Nanobody replacements against dephospho-CoA kinase

The target was dephospho-CoA kinase from unclassified Candidatus Melainabacteria.

Target sequence: MKNILASDSPYLIGITGGFGTGKSLAGKILEGAGITVIDTDEIVKNILETKNNITLTIQNEFGAGIIINKPGEYINRKALAKIIFNDDLKRKKLESILHPEVNKVLDYFILQNKDKSIIAVLVPLLFECHLESFYNEIWCVTCKSEIQLERLLKKGFTPDEIKLRINSQLPIKEKTKKSNFVIDNSDTIDETKKQVLSRLTELVQSNHNPRLSGDK

Starting nanobody, numbered sequentially along the chain: QVQLQESGGGLVQAGGSLRLSCAASGTISKDDVMGWYRQAPGKERELVAGIISPGITLYADSVKGRFTISRDNAKNTVYLQMNSLKPEDTAVYYCAVVTLRSRYNKENQIYWGQGTQVTVSS

Structure prediction before any mutation:
Amino acid sequence: MKNILASDSPYLIGITGGFGTGKSLAGKILEGAGITVIDTDEIVKNILETKNNITLTIQNEFGAGIIINKPGEYINRKALAKIIFNDDLKRKKLESILHPEVNKVLDYFILQNKDKSIIAVLVPLLFECHLESFYNEIWCVTCKSEIQLERLLKKGFTPDEIKLRINSQLPIKEKTKKSNFVIDNSDTIDETKKQVLSRLTELVQSNHNPRLSGDK
Amino acid sequence: QVQLQESGGGLVQAGGSLRLSCAASGTISKDDVMGWYRQAPGKERELVAGIISPGITLYADSVKGRFTISRDNAKNTVYLQMNSLKPEDTAVYYCAVVTLRSRYNKENQIYWGQGTQVTVSS
């Protein structure tokens, strides 16, 4: 399936992980190495910034109390997050509204970058949404639970919010078992960088990527 | 099988406005993505604005608040209203239609117009 797209299709790396494990750092490291990175959280943010059919549907489902309606922020994302991470049915409803549009925007960006050898996509809910077959390989960003908690508290999340968000996702151990490559982001940025760049070097030197090898 | 015809380019002073139009013909769905790209000399072609779905628009950061994309599905025409133009906006502007048939289908295509020159003088 992955090689059906075209002989010169980009090699797609899906990057997932747990809440607060550092997917964005992995993305920044890849960007610094010249890799095109697409962040699906930024796609969601852009959809929620303005009044549109998606945000009106969300307003109808979740009420006017989540509307802030100021430049660059139509939906109050913090208010919405409190609602959905306290209520699993509402979370799934929001996902069903957003995911078709997020996927369309993602597909548009991938096509726009069809000349790239490798594209990395940050996909927090890759396994929860059953997106495995879309990617040529999957990376999971992990960190030790105590580091994860420390980092999230510094960002202003409460312990209850952290517990709810972690519990709304598949356990990180399941994600690592399903992934082709695991990044441990518990230590320094340099240690994370070494892991990312080492895997990238393996991919470039291998003929497993049809684009890099010229083999189909 | 999509043909694109751009119009509305030209020379304008900084601070001025232009409205680009792009009429599409051939096999086009209201669900196809329509957008505008631009290419300045010596630079890569970049997205300016796109209509991905009804109500879902994307803009390059450099044009947010100044440019507005719109679409008339009855005429299969996409427009780019360009206000508060700057010399940095000088480029050839290309209309595009993107057919997204399937996430896993090679039939996804980008069709390009021939381009229209926009020149913003200081």
């Amino acid at each position: 399936m992955k090689n059906i797209l075209a002989s010169d299709s980009p090699y797609l790396i899906g990057i997932t992980g747990g809440f607060g494990t550092g997917k964005s750092l992995a993305g920044k490291i890849l960007e610094g190495a010249g890799i095109t990175v697409i962040d699906t959280d930024e796609i969601v943010k852009n959809i929620l910034e303005t009044k549109n059919n998606i945000t009106l549907t969300i307003q109808n489902e979740f009420g006017a109390g989540i509307i802030i309606n100021k430049p660059g922020e139509y939906i109050n994302r913090k208010a919405l997050a409190k609602i959905i991470f306290n209520d699993d049915l509402k979370r799934k409803k929001l996902e069903s509204i957003l995911h078709p549009e997020v996927n369309k925007v993602l597909d548009y960006f991938i096509l726009q970058n069809k000349d790239k050898s490798i594209i990395a996509v940050l996909v927090p809910l890759l396994f929860e949404c059953h997106l495995e077959s879309f990617y040529n390989e999957i990376w999971c960003v992990t960190c030790k639970s105590e580091i994860q908690l420390e980092r999230l508290l510094k960002k202003g999340f409460t312990p209850d919010e952290i517990k709810l968000r972690i519990n709304s996702q598949l356990p990180i151990k399941e994600k690592t078992k399903k992934s082709n490559f695991v990044i441990d982001n518990s230590d320094t940025i340099d240690e994370t960088k070494k892991q990312v760049l080492s895997r990238l070097t393996e991919l470039v030197q291998s003929n497993h990527n049809p684009r890099l090898s010229g083999d189909k | 099988q999509v043909q694109l015809q751009e119009s509305g380019g030209g020379l304008v002073q900084a601070g001025g406005s232009l409205r680009l139009s792009c009429a599409a013909s051939g096999t086009i769905s209201k669900d196809d993505v329509m957008g505008w790209y631009r290419q300045a000399p010596g630079k890569e072609r970049e997205l300016v604005a796109g209509i991905i779905s009804p109500g879902i628009t994307l803009y390059a950061d450099s044009v947010k608040g100044r440019f507005t994309i719109s679409r008339d599905n009855a005429k299969n025409t996409v427009y780019l209203q360009m206000n508060s133009l700057k010399p940095e906006d000088t480029a050839v502007y290309y209309c595009a239609v993107v057919t997204l048939r399937s996430r896993y289908n090679k039939e996804n295509q980008i069709y390009w117009g021939q381009g229209t020159q926009v020149t913003v003088s200081s």

All structures here were modeled, so every binding effect is a prediction rather than a measurement.

In the Tyr104 to Phe mutant, predicted recognition of the target was intact. The nanobody's Tyr104, in CDR3, had hydrogen bonded to target Ser133 and rested against target Phe134. Phenylalanine, which lacks the hydroxyl, made no lasting contact with the target, suggesting that those interactions had contributed little. The starting design remained the parent sequence.

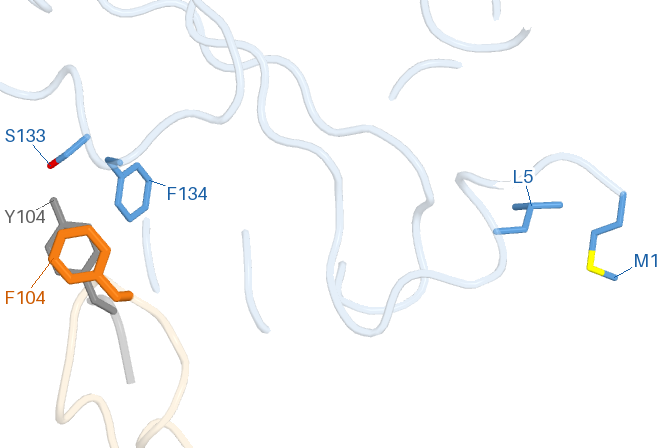
Tyr104 to Phe near target Ser133 and Phe134, with the old side chain in gray, the new one in orange and target residues in blue. These views use one predicted model apiece and draw its polar contacts as dashes; only those that persist from model to model count as bonds in the text.

Arg103 to Phe, also in CDR3, weakened predicted binding. The arginine had formed a salt bridge with target Asp107 and a hydrogen bond with target Asn103, while lying against target Phe134. Phenylalanine touched target Asn103, Leu106 and Phe134 but could supply neither polar interaction. The nanobody's Tyr104 gained a backbone hydrogen bond to target Asp107 and contact with target Ile110, which apparently did not make up for the lost charge pair. The replacement was dropped.

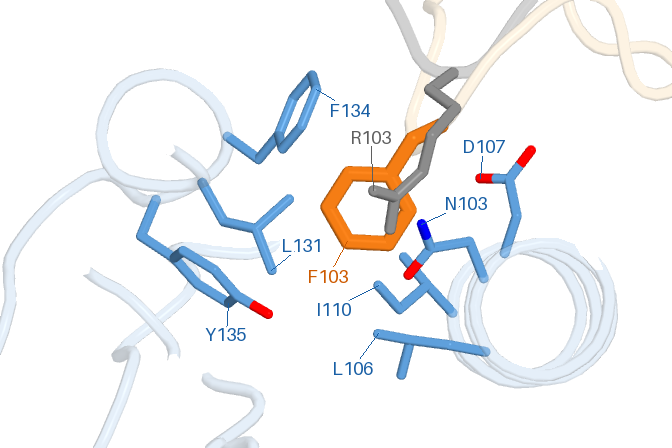
Arg103 to Phe among target Asn103, Leu106, Asp107 and Phe134.

The Leu100 to Phe mutant was predicted to bind less avidly than the parent sequence. This CDR3 leucine had fitted against Lys104, Asp107 and Tyr108 on one face of a target helix. Phenylalanine retained target Asp107 and Tyr108 but lost Lys104, so a flat, rigid ring probably followed that surface less well than a branched chain. Leucine stayed.

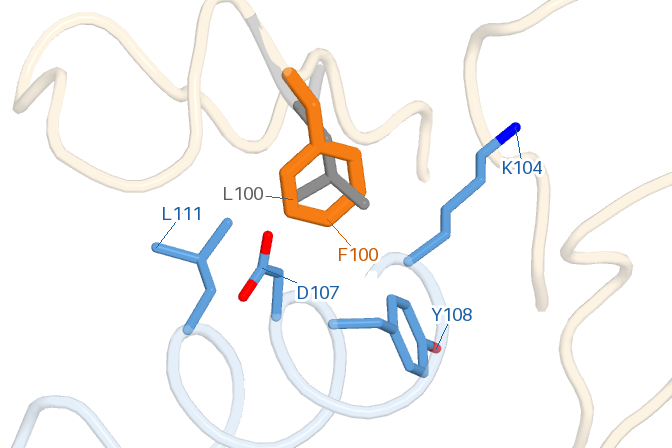
Leu100 to Phe beside target Lys104, Asp107 and Tyr108.

Once Ile52 to Gln was introduced in CDR2, the nanobody became a much weaker binder in the prediction. Isoleucine had nestled against target Lys104, Val105 and Tyr108, with its backbone hydrogen bonded to that lysine. The mutant could not be placed reliably on the target, leaving its contacts unknown. A polar amide was plausibly a poor match for this largely nonpolar patch, and it was not kept.

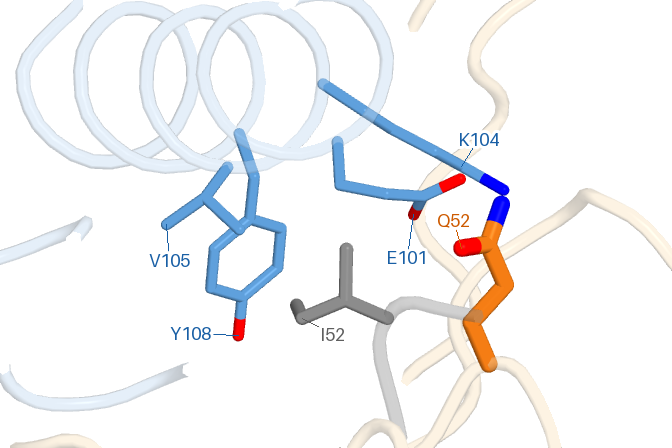
Ile52 to Gln, with the mutant laid onto the earlier design's pose, near target Lys104, Val105 and Tyr108.

The predicted affinity conferred by Tyr104 to Trp trailed that of the parent sequence. Tryptophan preserved the contact with target Phe134 but lost the hydrogen bond to target Ser133. Phenylalanine had given up that bond without penalty, so the larger ring system was the more likely source of the cost. Tyrosine was retained.

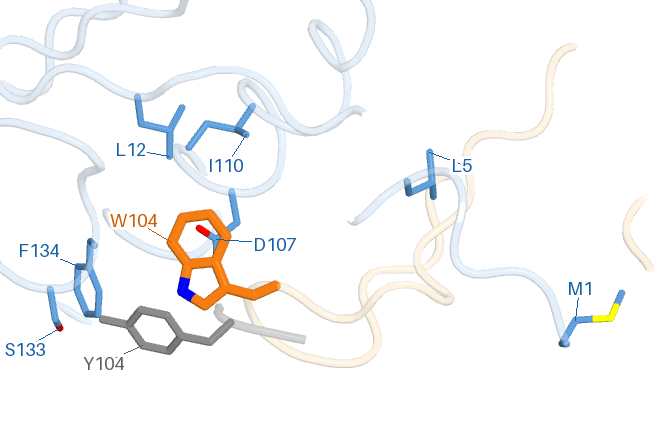
Tyr104 to Trp near target Ser133 and Phe134.

The predicted effect of Ile56 to Val in CDR2, together with Asn105 to Gly in CDR3, was stronger binding. The smaller valine held on to isoleucine's contact with Asn52, in a target loop, and added one with target Glu101. Nanobody position 105 had no persistent contact either before or after, though glycine can let a loop adopt different backbone angles. Meanwhile the nanobody's Arg103 lost its hydrogen bond to target Asn103, and its Tyr104 left target Phe134. Neither replacement was tested alone, so the gain could not be assigned to either. The double mutant became the parent sequence.

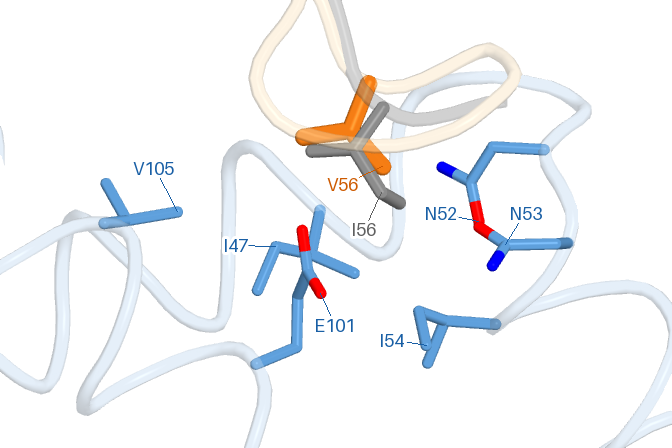
Ile56 to Val near target Ile47, Asn52 and Glu101.

In the Ser53 to Gly mutant, predicted recognition of the target was far poorer. This CDR2 serine had hydrogen bonded to target Glu101, whereas glycine only grazed target Glu101 and Lys104. The nanobody shifted, its Asp31 and Ile52 lost their backbone hydrogen bonds to target Lys104, and its Leu47 came away from target Tyr108. It gained a salt bridge from Asp31 to target Lys104 and a contact from Pro54 to target Ile47, but these did not compensate. The serine probably helped hold CDR2 in place, and it stayed.

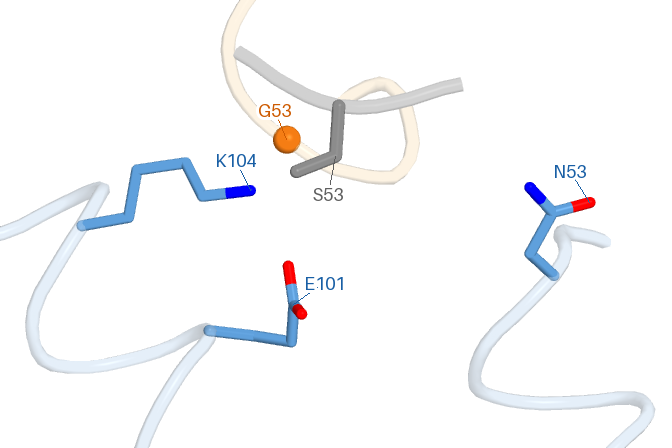
Ser53 to Gly beside target Glu101 and Lys104.

Asn108 to Phe, in CDR3, greatly weakened predicted binding. Both side chains lay against target Leu111, ordinarily a reasonable partner for phenylalanine, so the local contacts did not explain the loss. The nanobody did move on the target, perhaps because the ring could not be accommodated in the earlier arrangement. The parent sequence was unchanged.

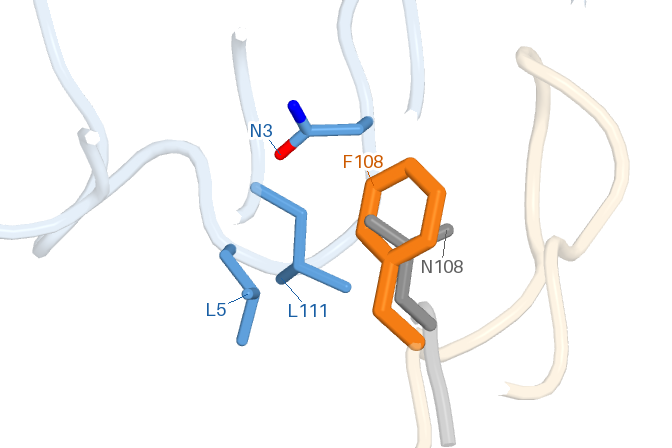
Asn108 to Phe next to target Leu111.

The Asp31 to Tyr mutant was expected to bind less avidly than the parent sequence. This CDR1 position hydrogen bonded to target Lys104 through its backbone, and still did so as tyrosine. The ring added no contact, and the nanobody's Val56 lost touch with target Glu101. Removing a negative charge near the lysine may also have mattered, although the parent sequence had no salt bridge there. Aspartate was retained.

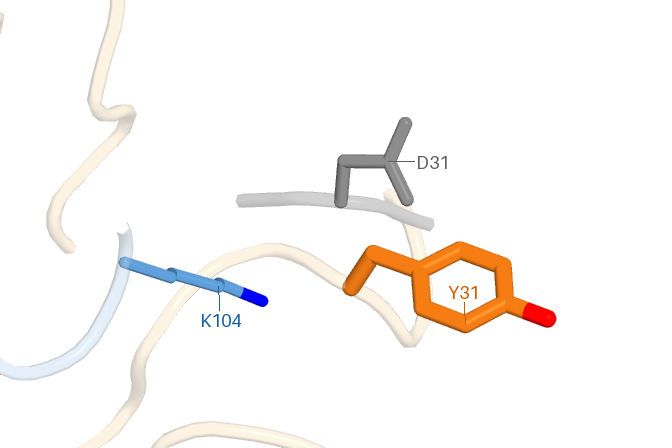
Asp31 to Tyr near target Lys104.

With Ile52 to Tyr introduced, the nanobody was modeled as a much weaker binder. Isoleucine had been seated against target Lys104, Val105 and Tyr108, but no dependable arrangement emerged for the mutant. The ring's size, its hydroxyl or both may have been unsuitable in this parent sequence, and this result could not distinguish among them. The replacement was discarded.

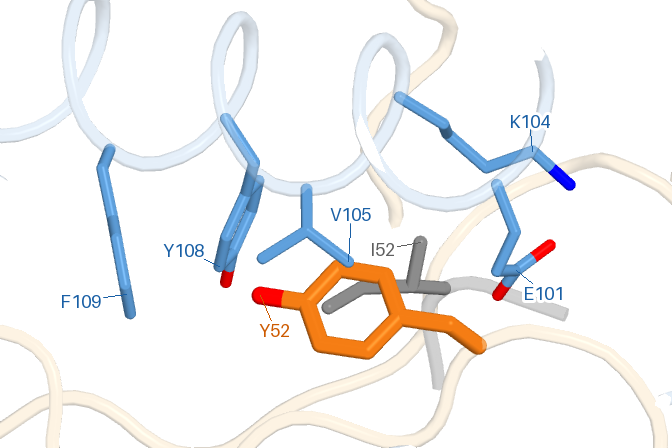
Ile52 to Tyr among target Lys104, Val105 and Tyr108.

The computed affinity conferred by Pro54 to Ser, in CDR2, exceeded that of the parent sequence. Proline had leaned on target Asn53, with a hydrogen bond joining their backbones. Serine preserved that bond, touched target Ile54 and added a hydrogen bond to target Glu101, a plausible source of the gain since a hydroxyl pairs well with a carboxylate.

The surrounding contacts changed too. Target Lys104 lost its bonds to the backbones of nanobody Asp31 and Ile52, and instead bonded to the backbone of nanobody Lys30 and formed a salt bridge with the Asp31 side chain. The nanobody's Val56 reached target Ile47, while its Ile52 drew away from target Val105. This mutant became the parent sequence.

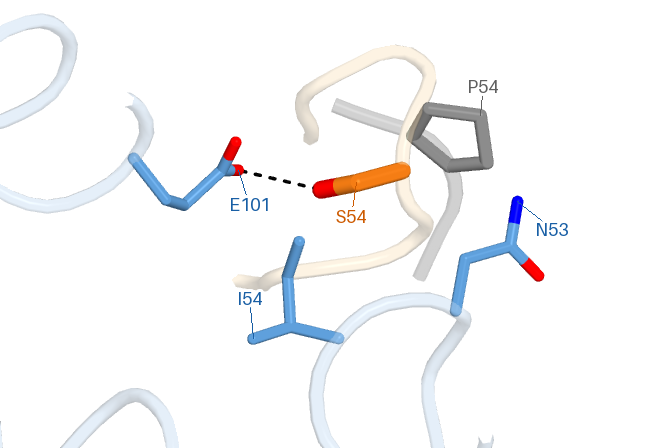
Pro54 to Ser beside target Asn53, Ile54 and Glu101.

The expected effect of Ser54 to Arg combined with Arg103 to Thr was far weaker binding. The pair removed both the serine hydroxyl that bonded to target Glu101 and the arginine that paired with target Asp107. No trustworthy model of the complex resulted. A long arginine might have crowded the CDR2 site, and threonine was short and uncharged, but their effects could not be separated. Neither was carried forward.

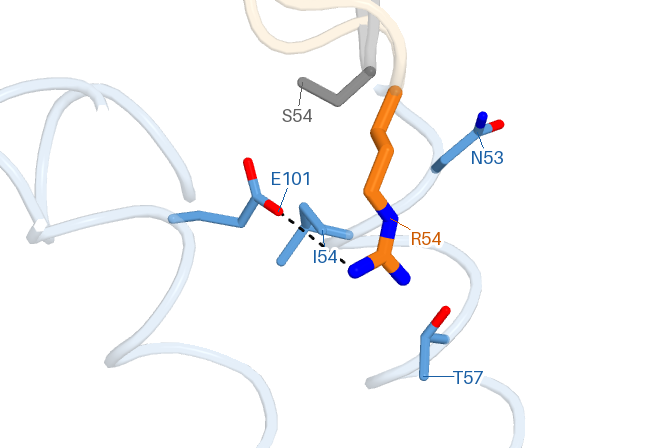
Ser54 to Arg near target Asn53, Ile54 and Glu101.

In the Ile52 to Phe mutant, predicted recognition of the target was better. In the parent sequence, now carrying Ser54, isoleucine touched only target Lys104. Phenylalanine spanned target Lys104, Val105 and Tyr108, restoring coverage of the nonpolar patch. An aromatic ring could therefore fit here, which hinted that the earlier tyrosine had suffered from its hydroxyl, from the different setting with Pro54, or from both. This mutant became the parent sequence.

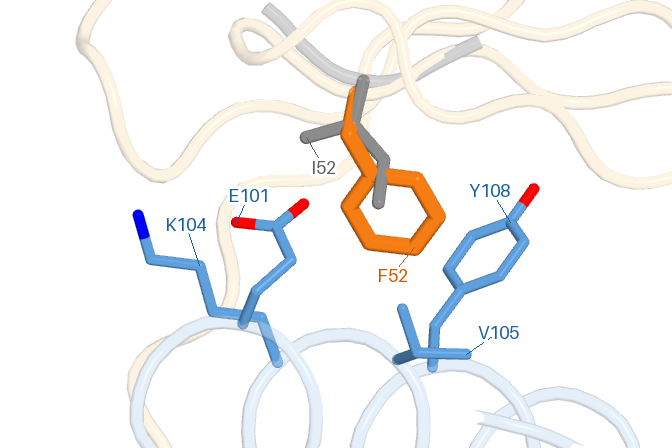
Ile52 to Phe among target Lys104, Val105 and Tyr108.

Leu58 to Ile, in CDR2, left predicted binding essentially unchanged. Leucine had contacted target Val105, Tyr108 and Phe109, and isoleucine kept the aromatic partners while losing Val105. Either branched hydrophobic side chain seemed adequate against those rings. With no clear gain, leucine stayed.

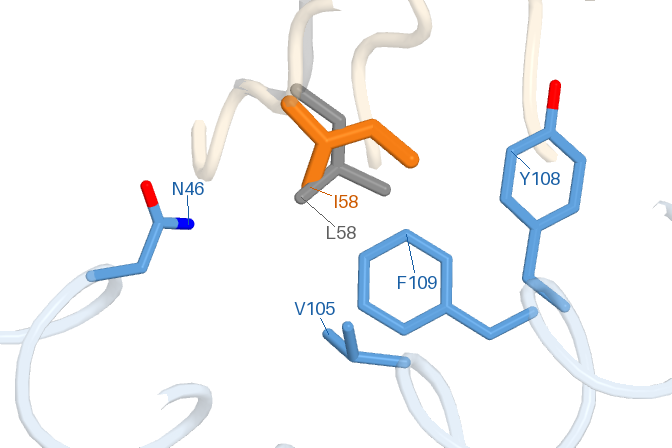
Leu58 to Ile beside target Val105, Tyr108 and Phe109.

The mutant combining Phe52 to Tyr in CDR2 with Ser102 to Lys in CDR3 was predicted to bind less avidly than the parent sequence. Tyrosine hydrogen bonded to the backbone of target Lys104 and still touched that residue and target Val105, but lost target Tyr108. Serine had only brushed target Asp107, and lysine formed no stable contact despite its complementary charge. The nanobody's Leu100 also traded target Lys104 for target Leu111. The result was consistent with position 52 of the nanobody disfavoring polar groups, although the lysine might have shared the blame. Both were dropped.

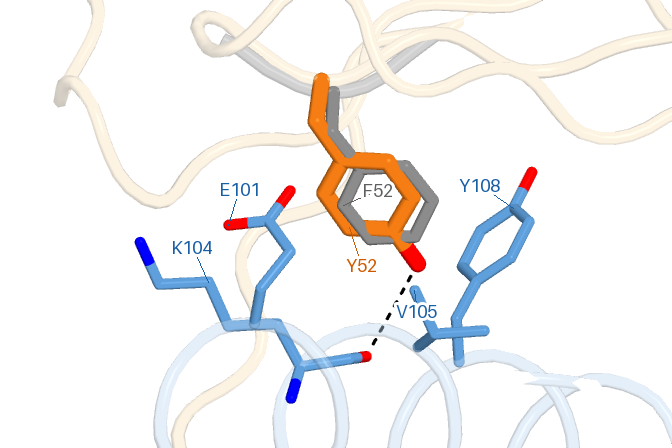
Phe52 to Tyr among target Lys104, Val105 and Tyr108.

Once Ser102 to His and Arg103 to His were introduced in CDR3, the nanobody became a weaker binder in the model. His102, like the serine, had only glancing contact with target Asp107. His103 stayed against target Phe134 and hydrogen bonded to target Asp107, but lacked arginine's salt bridge and its contact with target Asn103. Histidine is shorter and mostly neutral at physiological pH, so the lost charge pair was a plausible cause, though this pair of replacements did not isolate it. Neither was kept.

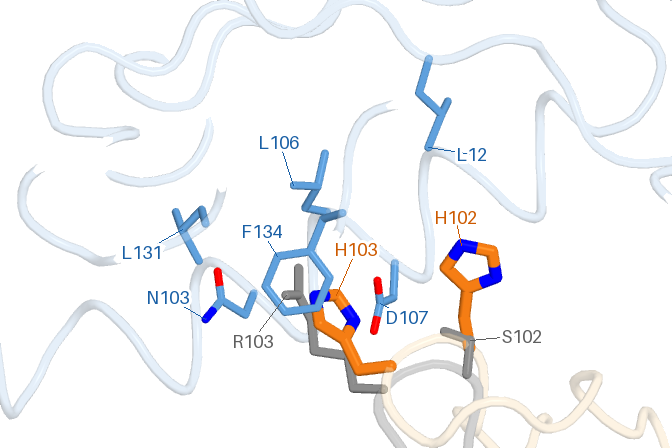
Ser102 to His and Arg103 to His near target Asn103, Asp107 and Phe134.

The expected affinity conferred by Thr57 to Val roughly equaled that of the parent sequence. This CDR2 position hydrogen bonded to target Asn46 through its backbone, which valine did equally. A salt bridge appeared between nanobody Lys64 and target Glu49 without a clear benefit. Threonine was retained.

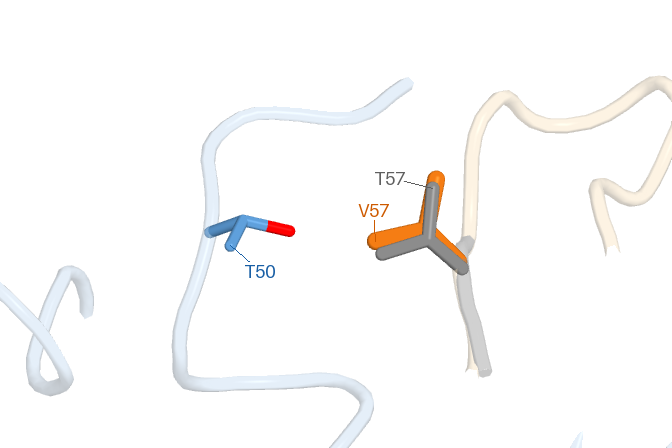
Thr57 to Val near target Thr50.

The best design overall carried Ile52 to Phe, Pro54 to Ser, Ile56 to Val and Asn105 to Gly. It was predicted to bind far better than the starting nanobody, and its interface was modeled with confidence.

Final sequence: QVQLQESGGGLVQAGGSLRLSCAASGTISKDDVMGWYRQAPGKERELVAGIFSSGVTLYADSVKGRFTISRDNAKNTVYLQMNSLKPEDTAVYYCAVVTLRSRYGKENQIYWGQGTQVTVSS

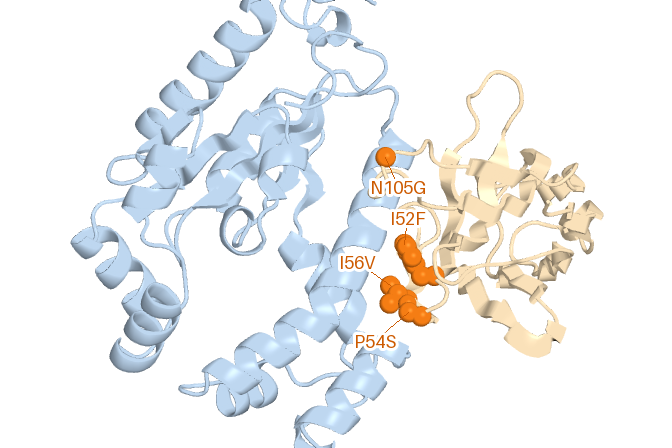
The whole final complex, with the target in pale blue, the nanobody in pale orange and side chains that differ from the start as orange spheres.

The predictions favored nonpolar coverage of the target helix bearing Lys104, Val105, Tyr108 and Phe109. On the nanobody, that meant phenylalanine at 52 alongside Ser54, leucine or isoleucine at 58, and leucine at 100. Nanobody Val33, Tyr37, Leu47 and Val98 also surrounded target Tyr108, and Ile110 met target Leu111, although none of these was varied.

Around that patch, the models favored specific polar partners: serines at nanobody positions 53 and 54 near target Glu101, aspartate at 31 for target Lys104, and arginine at 103 for target Asp107. Every mutant lacking that arginine fared worse, though only the phenylalanine mutant changed it alone. Val56 and Gly105 of the nanobody were supported only as a pair, while phenylalanine at 104 and valine at 57 were tolerated.

The predictions argued against glutamine or tyrosine at nanobody position 52, glycine at 53, and added aromatic bulk at 31, 100, 104 or 108. They favored a larger ring only where it covered nonpolar target surface that the parent sequence had left out of reach.